A binder for this site had to cover exposed hydrophobic side chains while accommodating the charges around them, mostly carboxylates with a lysine among them. Burying nonpolar surface is generally favorable, but taking water from a charged group is costly unless a partner replaces it. The target was a conserved domain protein from Pseudomonadota, possibly a single domain of it.

Target sequence: MSEEQLEYDPEWTLATLNDAKEALEDLIAQVEDSPEEVKEILEENIANVYAKLNYAFNSAKDGPDALLSMPDDELVAFPSVLPLKHKVEFEEKDEEKPDEVQ

Starting minibinder, 76 residues: MTEAERVFLEMLKTPEGREVLRKIHLAGRRAERSGDPEIMERFIFAAKYMVKRLVPDIKNPQAFVEYAARVLKALQ

Folding the sequences together gives this model.
Amino acid sequence: MSEEQLEYDPEWTLATLNDAKEALEDLIAQVEDSPEEVKEILEENIANVYAKLNYAFNSAKDGPDALLSMPDDELVAFPSVLPLKHKVEFEEKDEEKPDEVQ
Amino acid sequence: MTEAERVFLEMLKTPEGREVLRKIHLAGRRAERSGDPEIMERFIFAAKYMVKRLVPDIKNPQAFVEYAARVLKALQ
Repeated sequence: MSEEQLEYDPEWTLATLNDAKEALEDLIAQVEDSPEEVKEILEENIANVYAKLNYAFNSAKDGPDALLSMPDDELVAFPSVLPLKHKVEFEEKDEEKPDEVQ
Repeated sequence: MTEAERVFLEMLKTPEGREVLRKIHLAGRRAERSGDPEIMERFIFAAKYMVKRLVPDIKNPQAFVEYAARVLKALQ
């Protein structure tokens, strides 16, 4: 079923979370530097932060091997379904294959 | 000899190094074929992570990953 290691590697999780943290810090710095452009800054950059958190979550079990095992949308996409308690949003990753590309 | 060349030769000497190089080759090919700069970024990030785990004192892991991916593609 899984490749040998069933448990998560905290070192990898910390690395990917720190990557997302750095992206968020860069975003904050951009807002601080140009507060009148905040709408455009958010529209252009918030998705990258969310994609890095999505990557951290989706790759946590496999670690760096996720690059060999995971589909592109788990590596880079803004999540179409949050991995949290409620999937009432839109719509689980399995919400229905028909809804994810809308 | 550059750092990247030296580290590449050193990594070939151990099974762990060869396994990391294999992963760099396969994931680098995937990233290149995708044409997606975000997939490329994920490749670089994970490859640097694996290299730094094996060679903690490497000074330029990104240059190494780029060198290794290029050399491994040429050898296949």

All structures and outcomes here were computed, so statements about binding describe the predicted quality of an interface, unsupported by experiment.

At the start, the binder's third helix lay across the target's Trp12, Asp19, Lys52, Tyr55 and Pro64, while its second helix met the stretch from Asp65 to Asp72. Each step applied a pair of edits to the baseline, the best binder so far, and edits were discarded unless described as kept.

## Step 1

Phe43Met and Ala46Ser altered the third helix, where both old residues touched the target's Leu67, and the alanine also met Trp12 and Pro64. The variant scored below the baseline. Met43 still reached Leu67, while Ser46 hydrogen-bonded to target Tyr55 but lost Trp12. A hydroxyl may have suited this nonpolar spot poorly, though either edit could have been responsible.

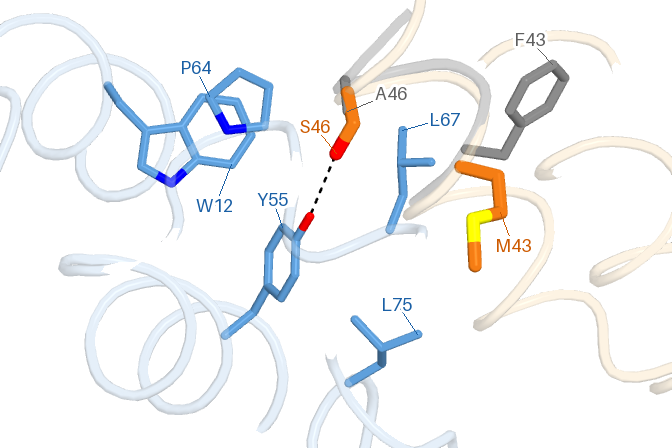
Ala46Ser and Phe43Met, with old side chains in gray, new ones in orange, and target residues including Trp12, Tyr55 and Leu67 in blue. These views use one predicted model apiece and draw its polar contacts as dashes; the text follows the consensus of the predictions, so the two can differ.

## Step 2

Ala27Leu enlarged a second-helix residue resting on target Leu67. Arg42Met removed a third-helix arginine that lay against target Tyr55 and Val76, near Lys52, and hydrogen-bonded to the Leu75 backbone. The modelled interaction got much weaker. No reliable pose emerged, so crowding and the loss of a hydrogen-bond donor remained only possibilities.

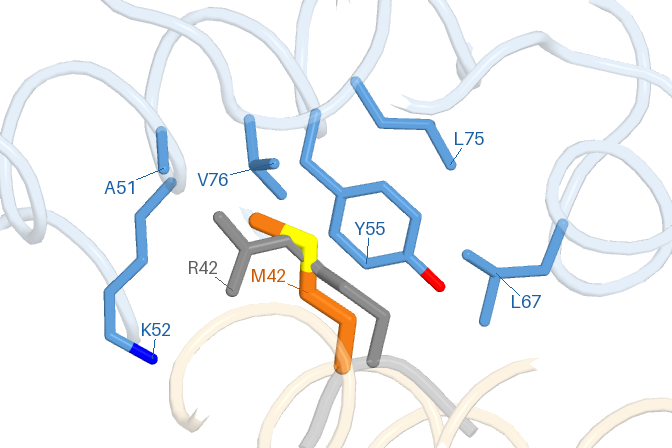
Arg42Met beside target Lys52, Tyr55, Leu75 and Val76.

## Step 3

Arg42Asn shortened the same arginine, and Tyr49Glu replaced a third-helix ring that covered target Glu11, Trp12, Ala15 and Pro64 and bonded to the Trp12 backbone. The pair was expected to reduce affinity sharply. The binder could not be placed with confidence. Exchanging an aromatic ring for a carboxylate beside Glu11 was plausibly part of the cost.

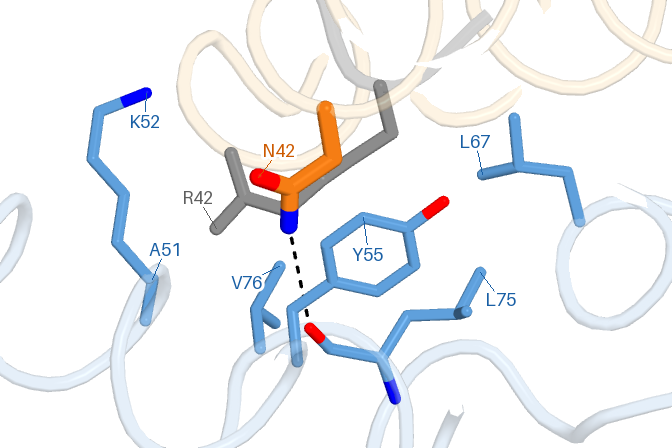
Arg42Asn with target Tyr55, Leu75 and Val76.

## Step 4

Phe43Leu changed a contact with target Leu67, while Phe45Arg replaced a third-helix ring spanning target Trp12, Ala15, Thr16 and Asp19. The modelled interaction got weaker. Leu43 preserved its contact, and Arg45 formed salt bridges with target Asp19 and Glu22. However, it gave up the ring's other packing and approached the target's positive Lys52, which may have outweighed those bridges.

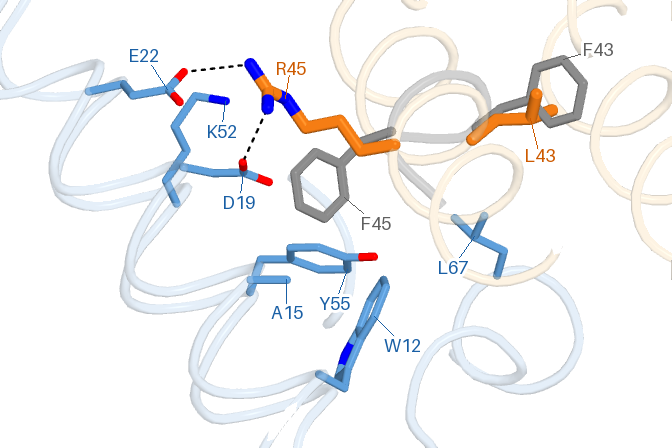
Phe45Arg and Phe43Leu among target Asp19, Glu22, Lys52 and Leu67.

## Step 5

Arg30Gln came with Arg42Lys. On the second helix, Arg30 had paired with target Asp72 and bonded to the Leu67 and Met70 backbones, as Arg42 had to that of Leu75. This design scored below the baseline. Gln30 held only the Leu67 bond, and Lys42 stayed on target Tyr55 but lost Leu75 and Val76. Retaining the charge apparently did not reproduce arginine's reach and hydrogen bonding.

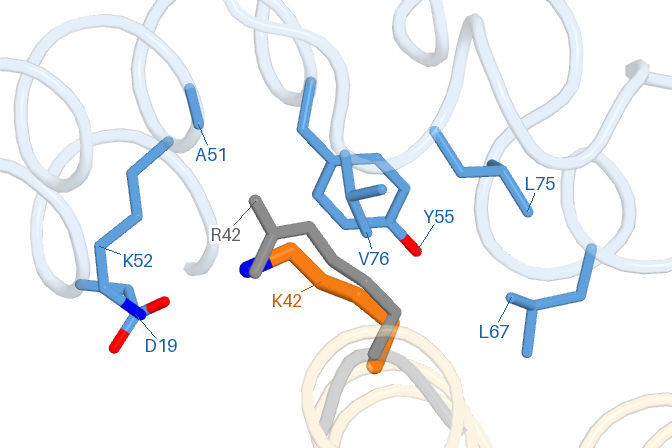
Arg42Lys near target Lys52, Tyr55 and Leu75.

## Step 6

Ala27Leu and Phe45Trp added bulk where the binder met target Leu67 and the patch from Trp12 to Asp19, respectively. Together they were expected to reduce affinity. Leu27 gained target Leu68 as binder Lys23 lost it, and Trp45 retained only Asp19. The larger ring perhaps could not settle where phenylalanine had.

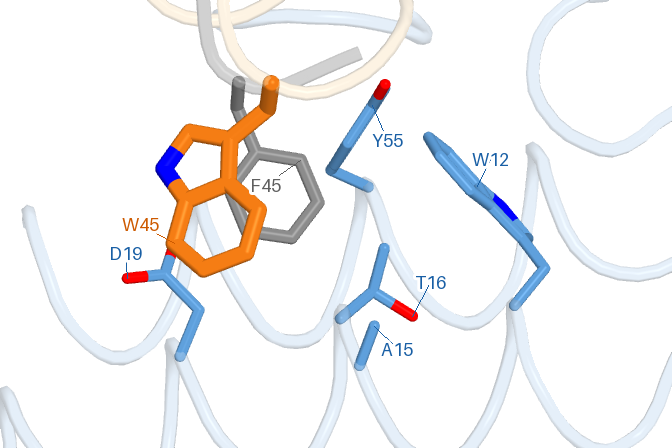
Phe45Trp facing target Trp12, Ala15, Thr16 and Asp19.

## Step 7

Glu41His replaced a third-helix carboxylate that paired with target Lys52 but sat close to Asp19, and Phe45Leu trimmed the ring on the Trp12 patch. The modelled interaction got stronger, and both edits were kept.

His41 packed against target Asp19 and hydrogen-bonded to it, while Leu45 touched just Thr16 and Asp19. Binder Glu38 took over the Lys52 bridge, itself coming near Asp19, and binder Arg42 no longer sat close to Lys52. Turning a repulsion into a hydrogen bond probably helped, although neither edit was tested alone.

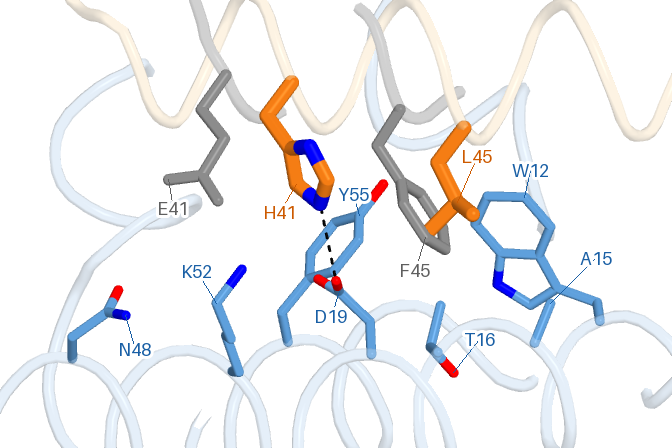
Phe45Leu and Glu41His with target Thr16, Asp19 and Lys52.

## Step 8

Glu38His removed the third-helix glutamate now bridging to target Lys52 and touching Val76, while Phe43Tyr modified a ring that only grazed Leu67. The variant scored about level with the baseline, which stayed in place. Both new residues made only marginal contact. Binder His41 gained a hydrogen bond to Lys52, which, with less repulsion near target Asp19, may have offset the lost bridge.

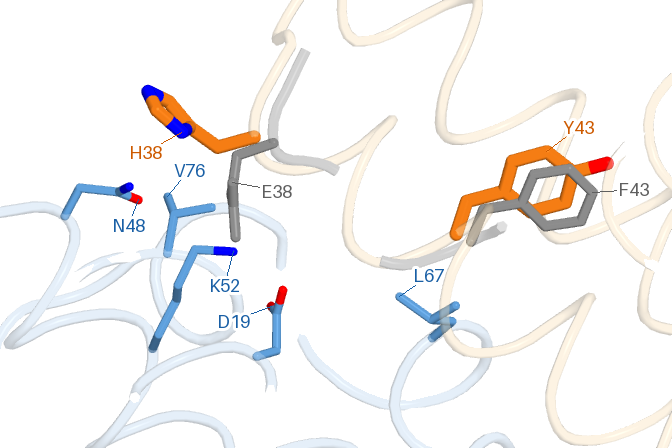
Glu38His and Phe43Tyr near target Asn48, Lys52, Leu67 and Val76.

## Step 9

Lys23Glu reversed a second-helix charge that paired with target Asp65 and lay on Leu68, and Ala27Phe enlarged the contact with Leu67. The result scored far below the baseline. Phe27 spread over target Pro64, Leu67 and Leu68, but Glu23 faced Asp65 with a like charge. The extra packing seemingly could not repay that repulsion, or brought strain of its own.

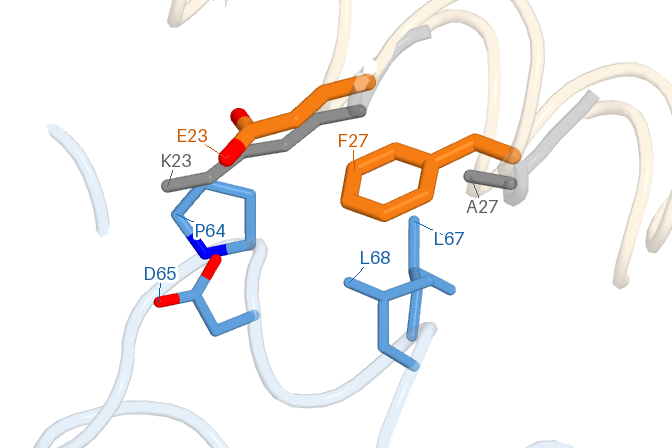
Ala27Phe and Lys23Glu opposite target Pro64, Asp65, Leu67 and Leu68.

## Step 10

Arg42Trp replaced the arginine on target Tyr55 and the Leu75 backbone, and Met50Ile changed a third-helix contact with Pro64. These edits were expected to reduce affinity. Trp42 lay against target Ala51 and Tyr55, and Ile50 still met Pro64. The backbone bond disappeared, as did binder Glu38's bridge to Lys52, suggesting that ring packing was a poor trade for polar links.

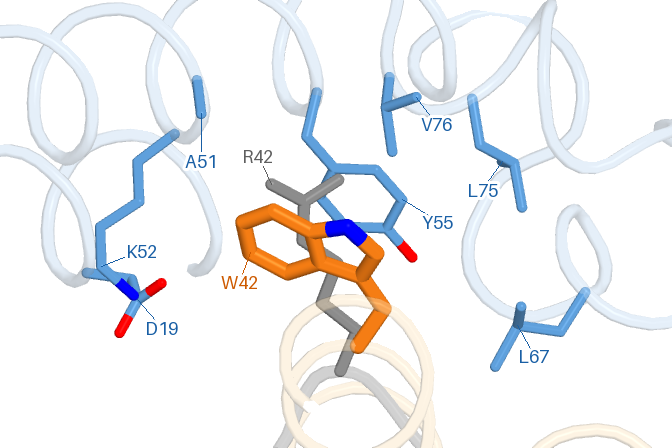
Arg42Trp beside target Ala51, Tyr55 and Leu75.

## Step 11

Glu38Asp shortened the partner of target Lys52, and Leu45Phe restored the original ring where leucine touched Thr16 and Asp19. The modelled interaction weakened. Phe45 regained target Trp12 and Ala15, but Asp38 made no salt bridge, binder His41 lost Asp19, and binder Arg42 again neared Lys52. The polar network may have mattered more than broad coverage at position 45.

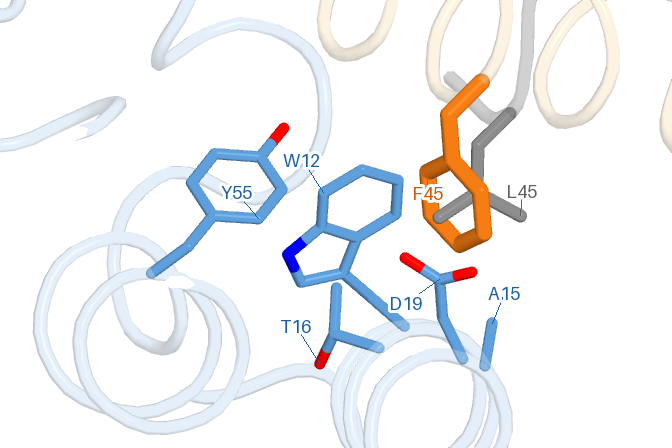
Leu45Phe with target Trp12, Ala15, Thr16 and Asp19.

## Step 12

Arg30Met removed the arginine linking target Asp72 with the Leu67 and Met70 backbones, while Leu45Ala cut back the side chain on Thr16 and Asp19. The combination was expected to reduce affinity greatly. With no dependable pose, new contacts could not be read, but weakening separate parts of the interface at once was a plausible cause.

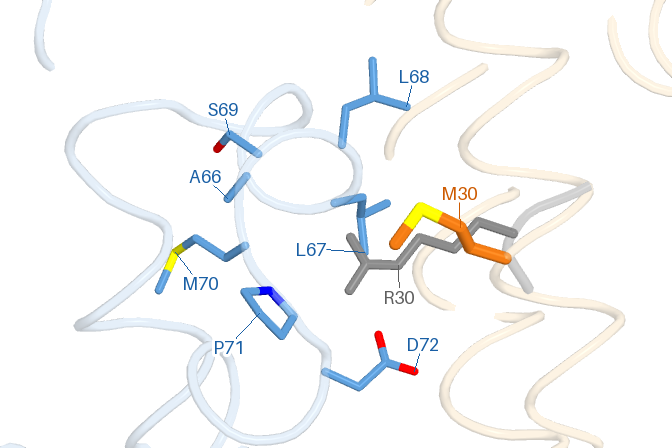
Arg30Met near target Leu67, Met70 and Asp72.

## Step 13

Glu38Pro and Arg42Ile replaced the side chains bonded to target Lys52 and the Leu75 backbone, respectively. The design scored below the baseline. Pro38 touched target Ala51 and Ile42 met Tyr55 and Leu67, while binder His41 lost its hydrogen bond to Asp19. Once more, nonpolar contacts appeared unable to replace polar ones here.

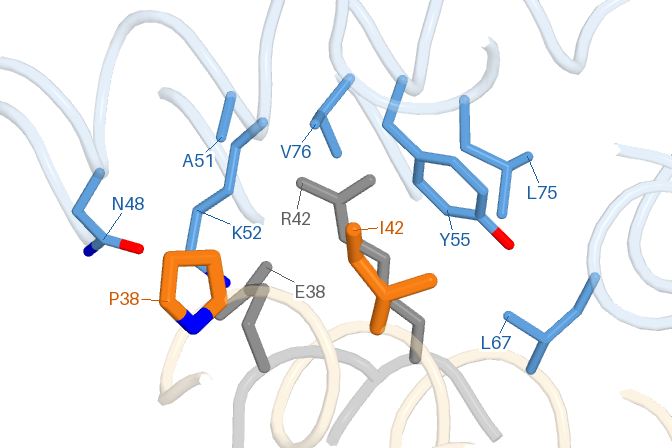
Arg42Ile and Glu38Pro among target Ala51, Lys52, Tyr55 and Leu67.

## Step 14

Arg42Gln neutralized the residue on target Tyr55 and Leu75, and Leu45Ile moved the branch point of the side chain on Thr16 and Asp19. The modelled interaction became far weaker. Gln42 retained Tyr55 without the backbone bond, Ile45 exchanged Thr16 for Trp12, and binder Ile39 slipped off Leu75. These modest shifts did not explain so large a drop.

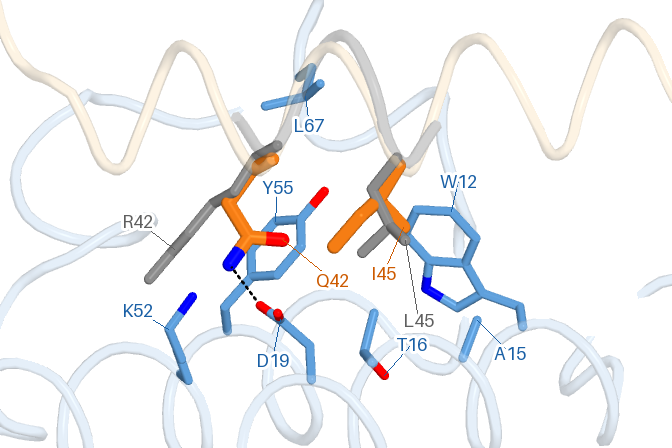
Arg42Gln and Leu45Ile with target Trp12, Thr16, Asp19 and Tyr55.

## Step 15

His41Arg replaced the hydrogen-bond partner of target Asp19, and Arg53Ile changed a third-helix residue that by then only brushed Asp9 and the target's N-terminal end. The variant scored well below the baseline. Arg41 made a salt bridge with Asp19, but both it and binder Arg42 sat near target Lys52, and Ile53 found no stable contact. Crowded positive charges may have contributed.

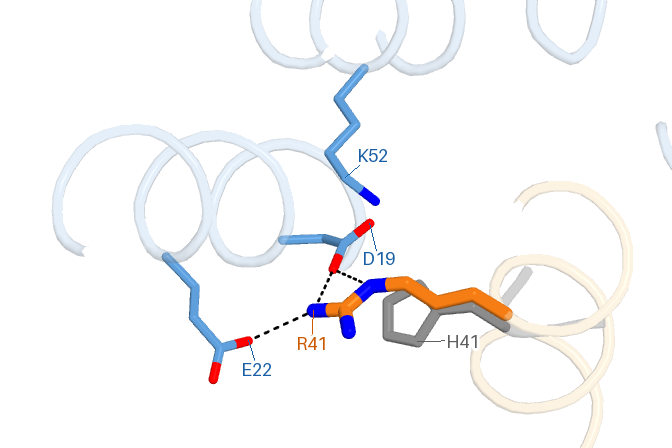
His41Arg beside target Asp19, Glu22 and Lys52.

## Step 16

Ser34Thr altered a second-helix residue at the fringe of target Asp72, and Glu38Met removed the charge paired with Lys52. The edits were expected to reduce affinity. Thr34 remained peripheral, Met38 touched only target Val76, and binder His41 bonded to Lys52. Because step 8 had lost the same bridge without penalty, the contacts left this result unexplained.

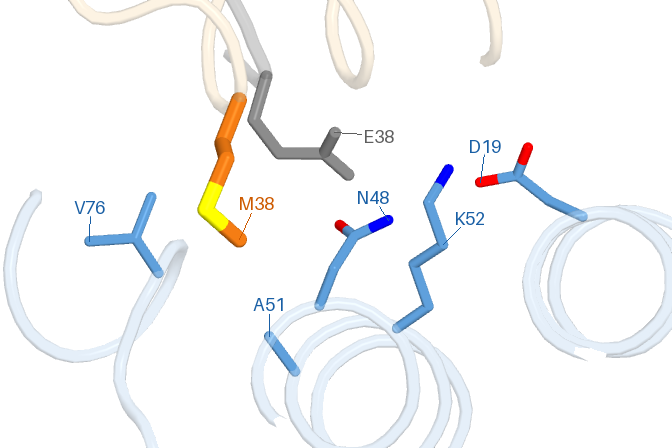
Glu38Met near target Asp19, Lys52 and Val76.

## Step 17

Ala27Ser added a hydroxyl beside target Leu67. Tyr49Phe removed one from a ring that, in this baseline, hydrogen-bonded to target Asp9 and packed against it, Glu11, Trp12 and Pro64. The design scored above the baseline, and both edits were kept.

Ser27 stayed on Leu67. Phe49 gave up Asp9 for Ala15 while holding its other contacts, and binder Arg53 gained a salt bridge with Glu11. The ring thus seemed more useful than its hydroxyl, though the serine's share could not be separated.

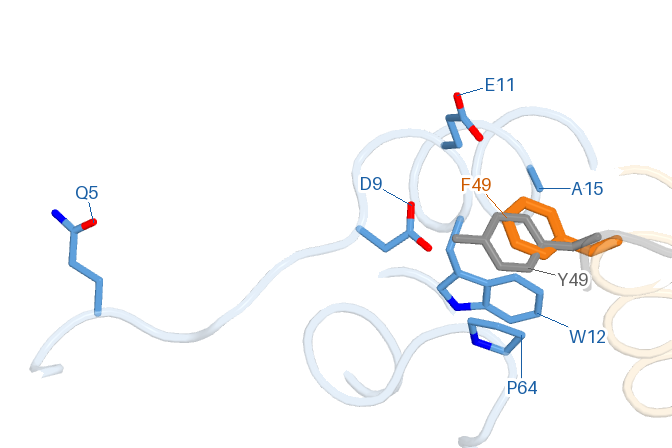
Tyr49Phe with target Asp9, Glu11, Trp12, Ala15 and Pro64.

## Step 18

Arg30Glu reversed the charge paired with target Asp72, and Ala46Asp put a carboxylate where a methyl group met Trp12 and Pro64. The modelled interaction got dramatically weaker, and no trustworthy pose was found. Repulsion from Asp72 and burial of an unpaired charge were both reasonable suspects.

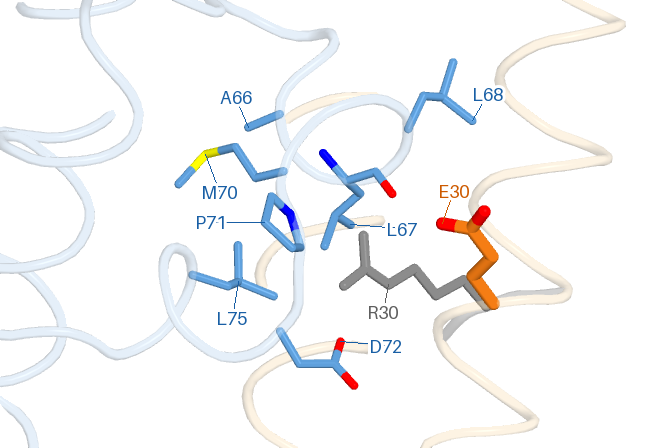
Arg30Glu, laid onto the earlier design's pose, near target Leu67, Met70 and Asp72.

## Step 19

Arg30Gln again removed the arginine holding target Asp72 and the Leu67 and Met70 backbones, this time with Ile39Arg, at a third-helix position touching target Leu75. The pair was expected to enhance affinity and was kept.

Gln30 made little contact, but Arg39 and Arg42 both packed against Leu67 and formed salt bridges with Asp72. The gain came even though Arg42 lost its Leu75 bond and binder Asp36 approached Asp72. In step 5, the same glutamine had left Asp72 without its salt bridge, so Arg30 was probably dispensable once other arginines took over.

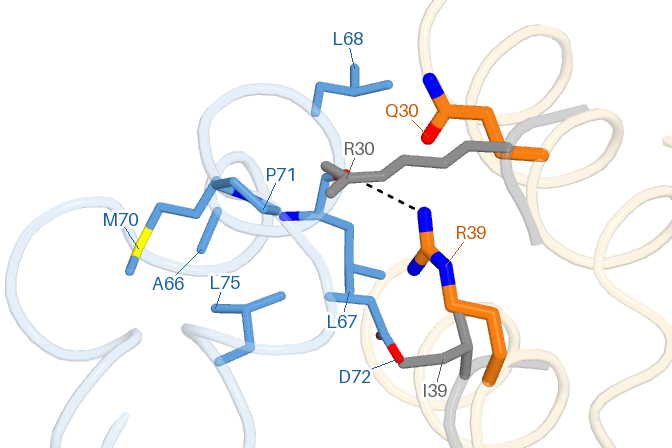
Arg30Gln and Ile39Arg around target Leu67, Asp72 and Leu75.

## The resulting design

Step 19 gave the best design overall, which scored far above the start and carried Ala27Ser, Arg30Gln, Ile39Arg, Glu41His, Phe45Leu and Tyr49Phe.

Final sequence: MTEAERVFLEMLKTPEGREVLRKIHLSGRQAERSGDPERMHRFILAAKFMVKRLVPDIKNPQAFVEYAARVLKALQ

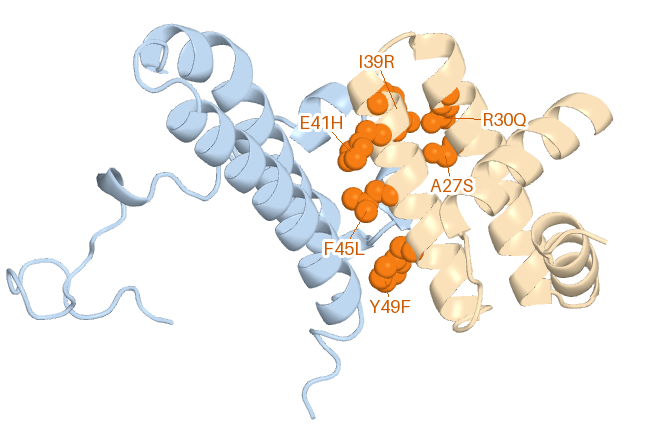
The whole final complex, with the target in pale blue, the binder in pale orange, and side chains that differ from the start as orange spheres.

## What the predictions favored

Since edits came in pairs, preferences at single positions remained inferences. At the center, the predictions favored fitted nonpolar side chains: binder Phe49 and the small Ala46 on target Trp12 and Pro64, Met50 on Pro64, and the medium-sized Leu45 against Thr16 and Asp19.

Around that center, they favored positive partners for the target's acids, with binder Lys23 at Asp65, Arg53 at Asp9 and Glu11, and Arg39 and Arg42 at Asp72. Every variant that replaced Arg42 scored lower, whereas the arginine serving Asp72 could move between helices. Where target Asp19 and Lys52 lay together, they preferred histidine at binder position 41, able to hydrogen-bond with both.

The predictions argued against acids at binder positions 23, 30, 46 and 49, arginine at 41 or 45 near target Lys52, bulky residues at 27, and leaving target Asp72 unpaired. An added salt bridge or wider packing was generally not favored when it came at the expense of neighboring interactions.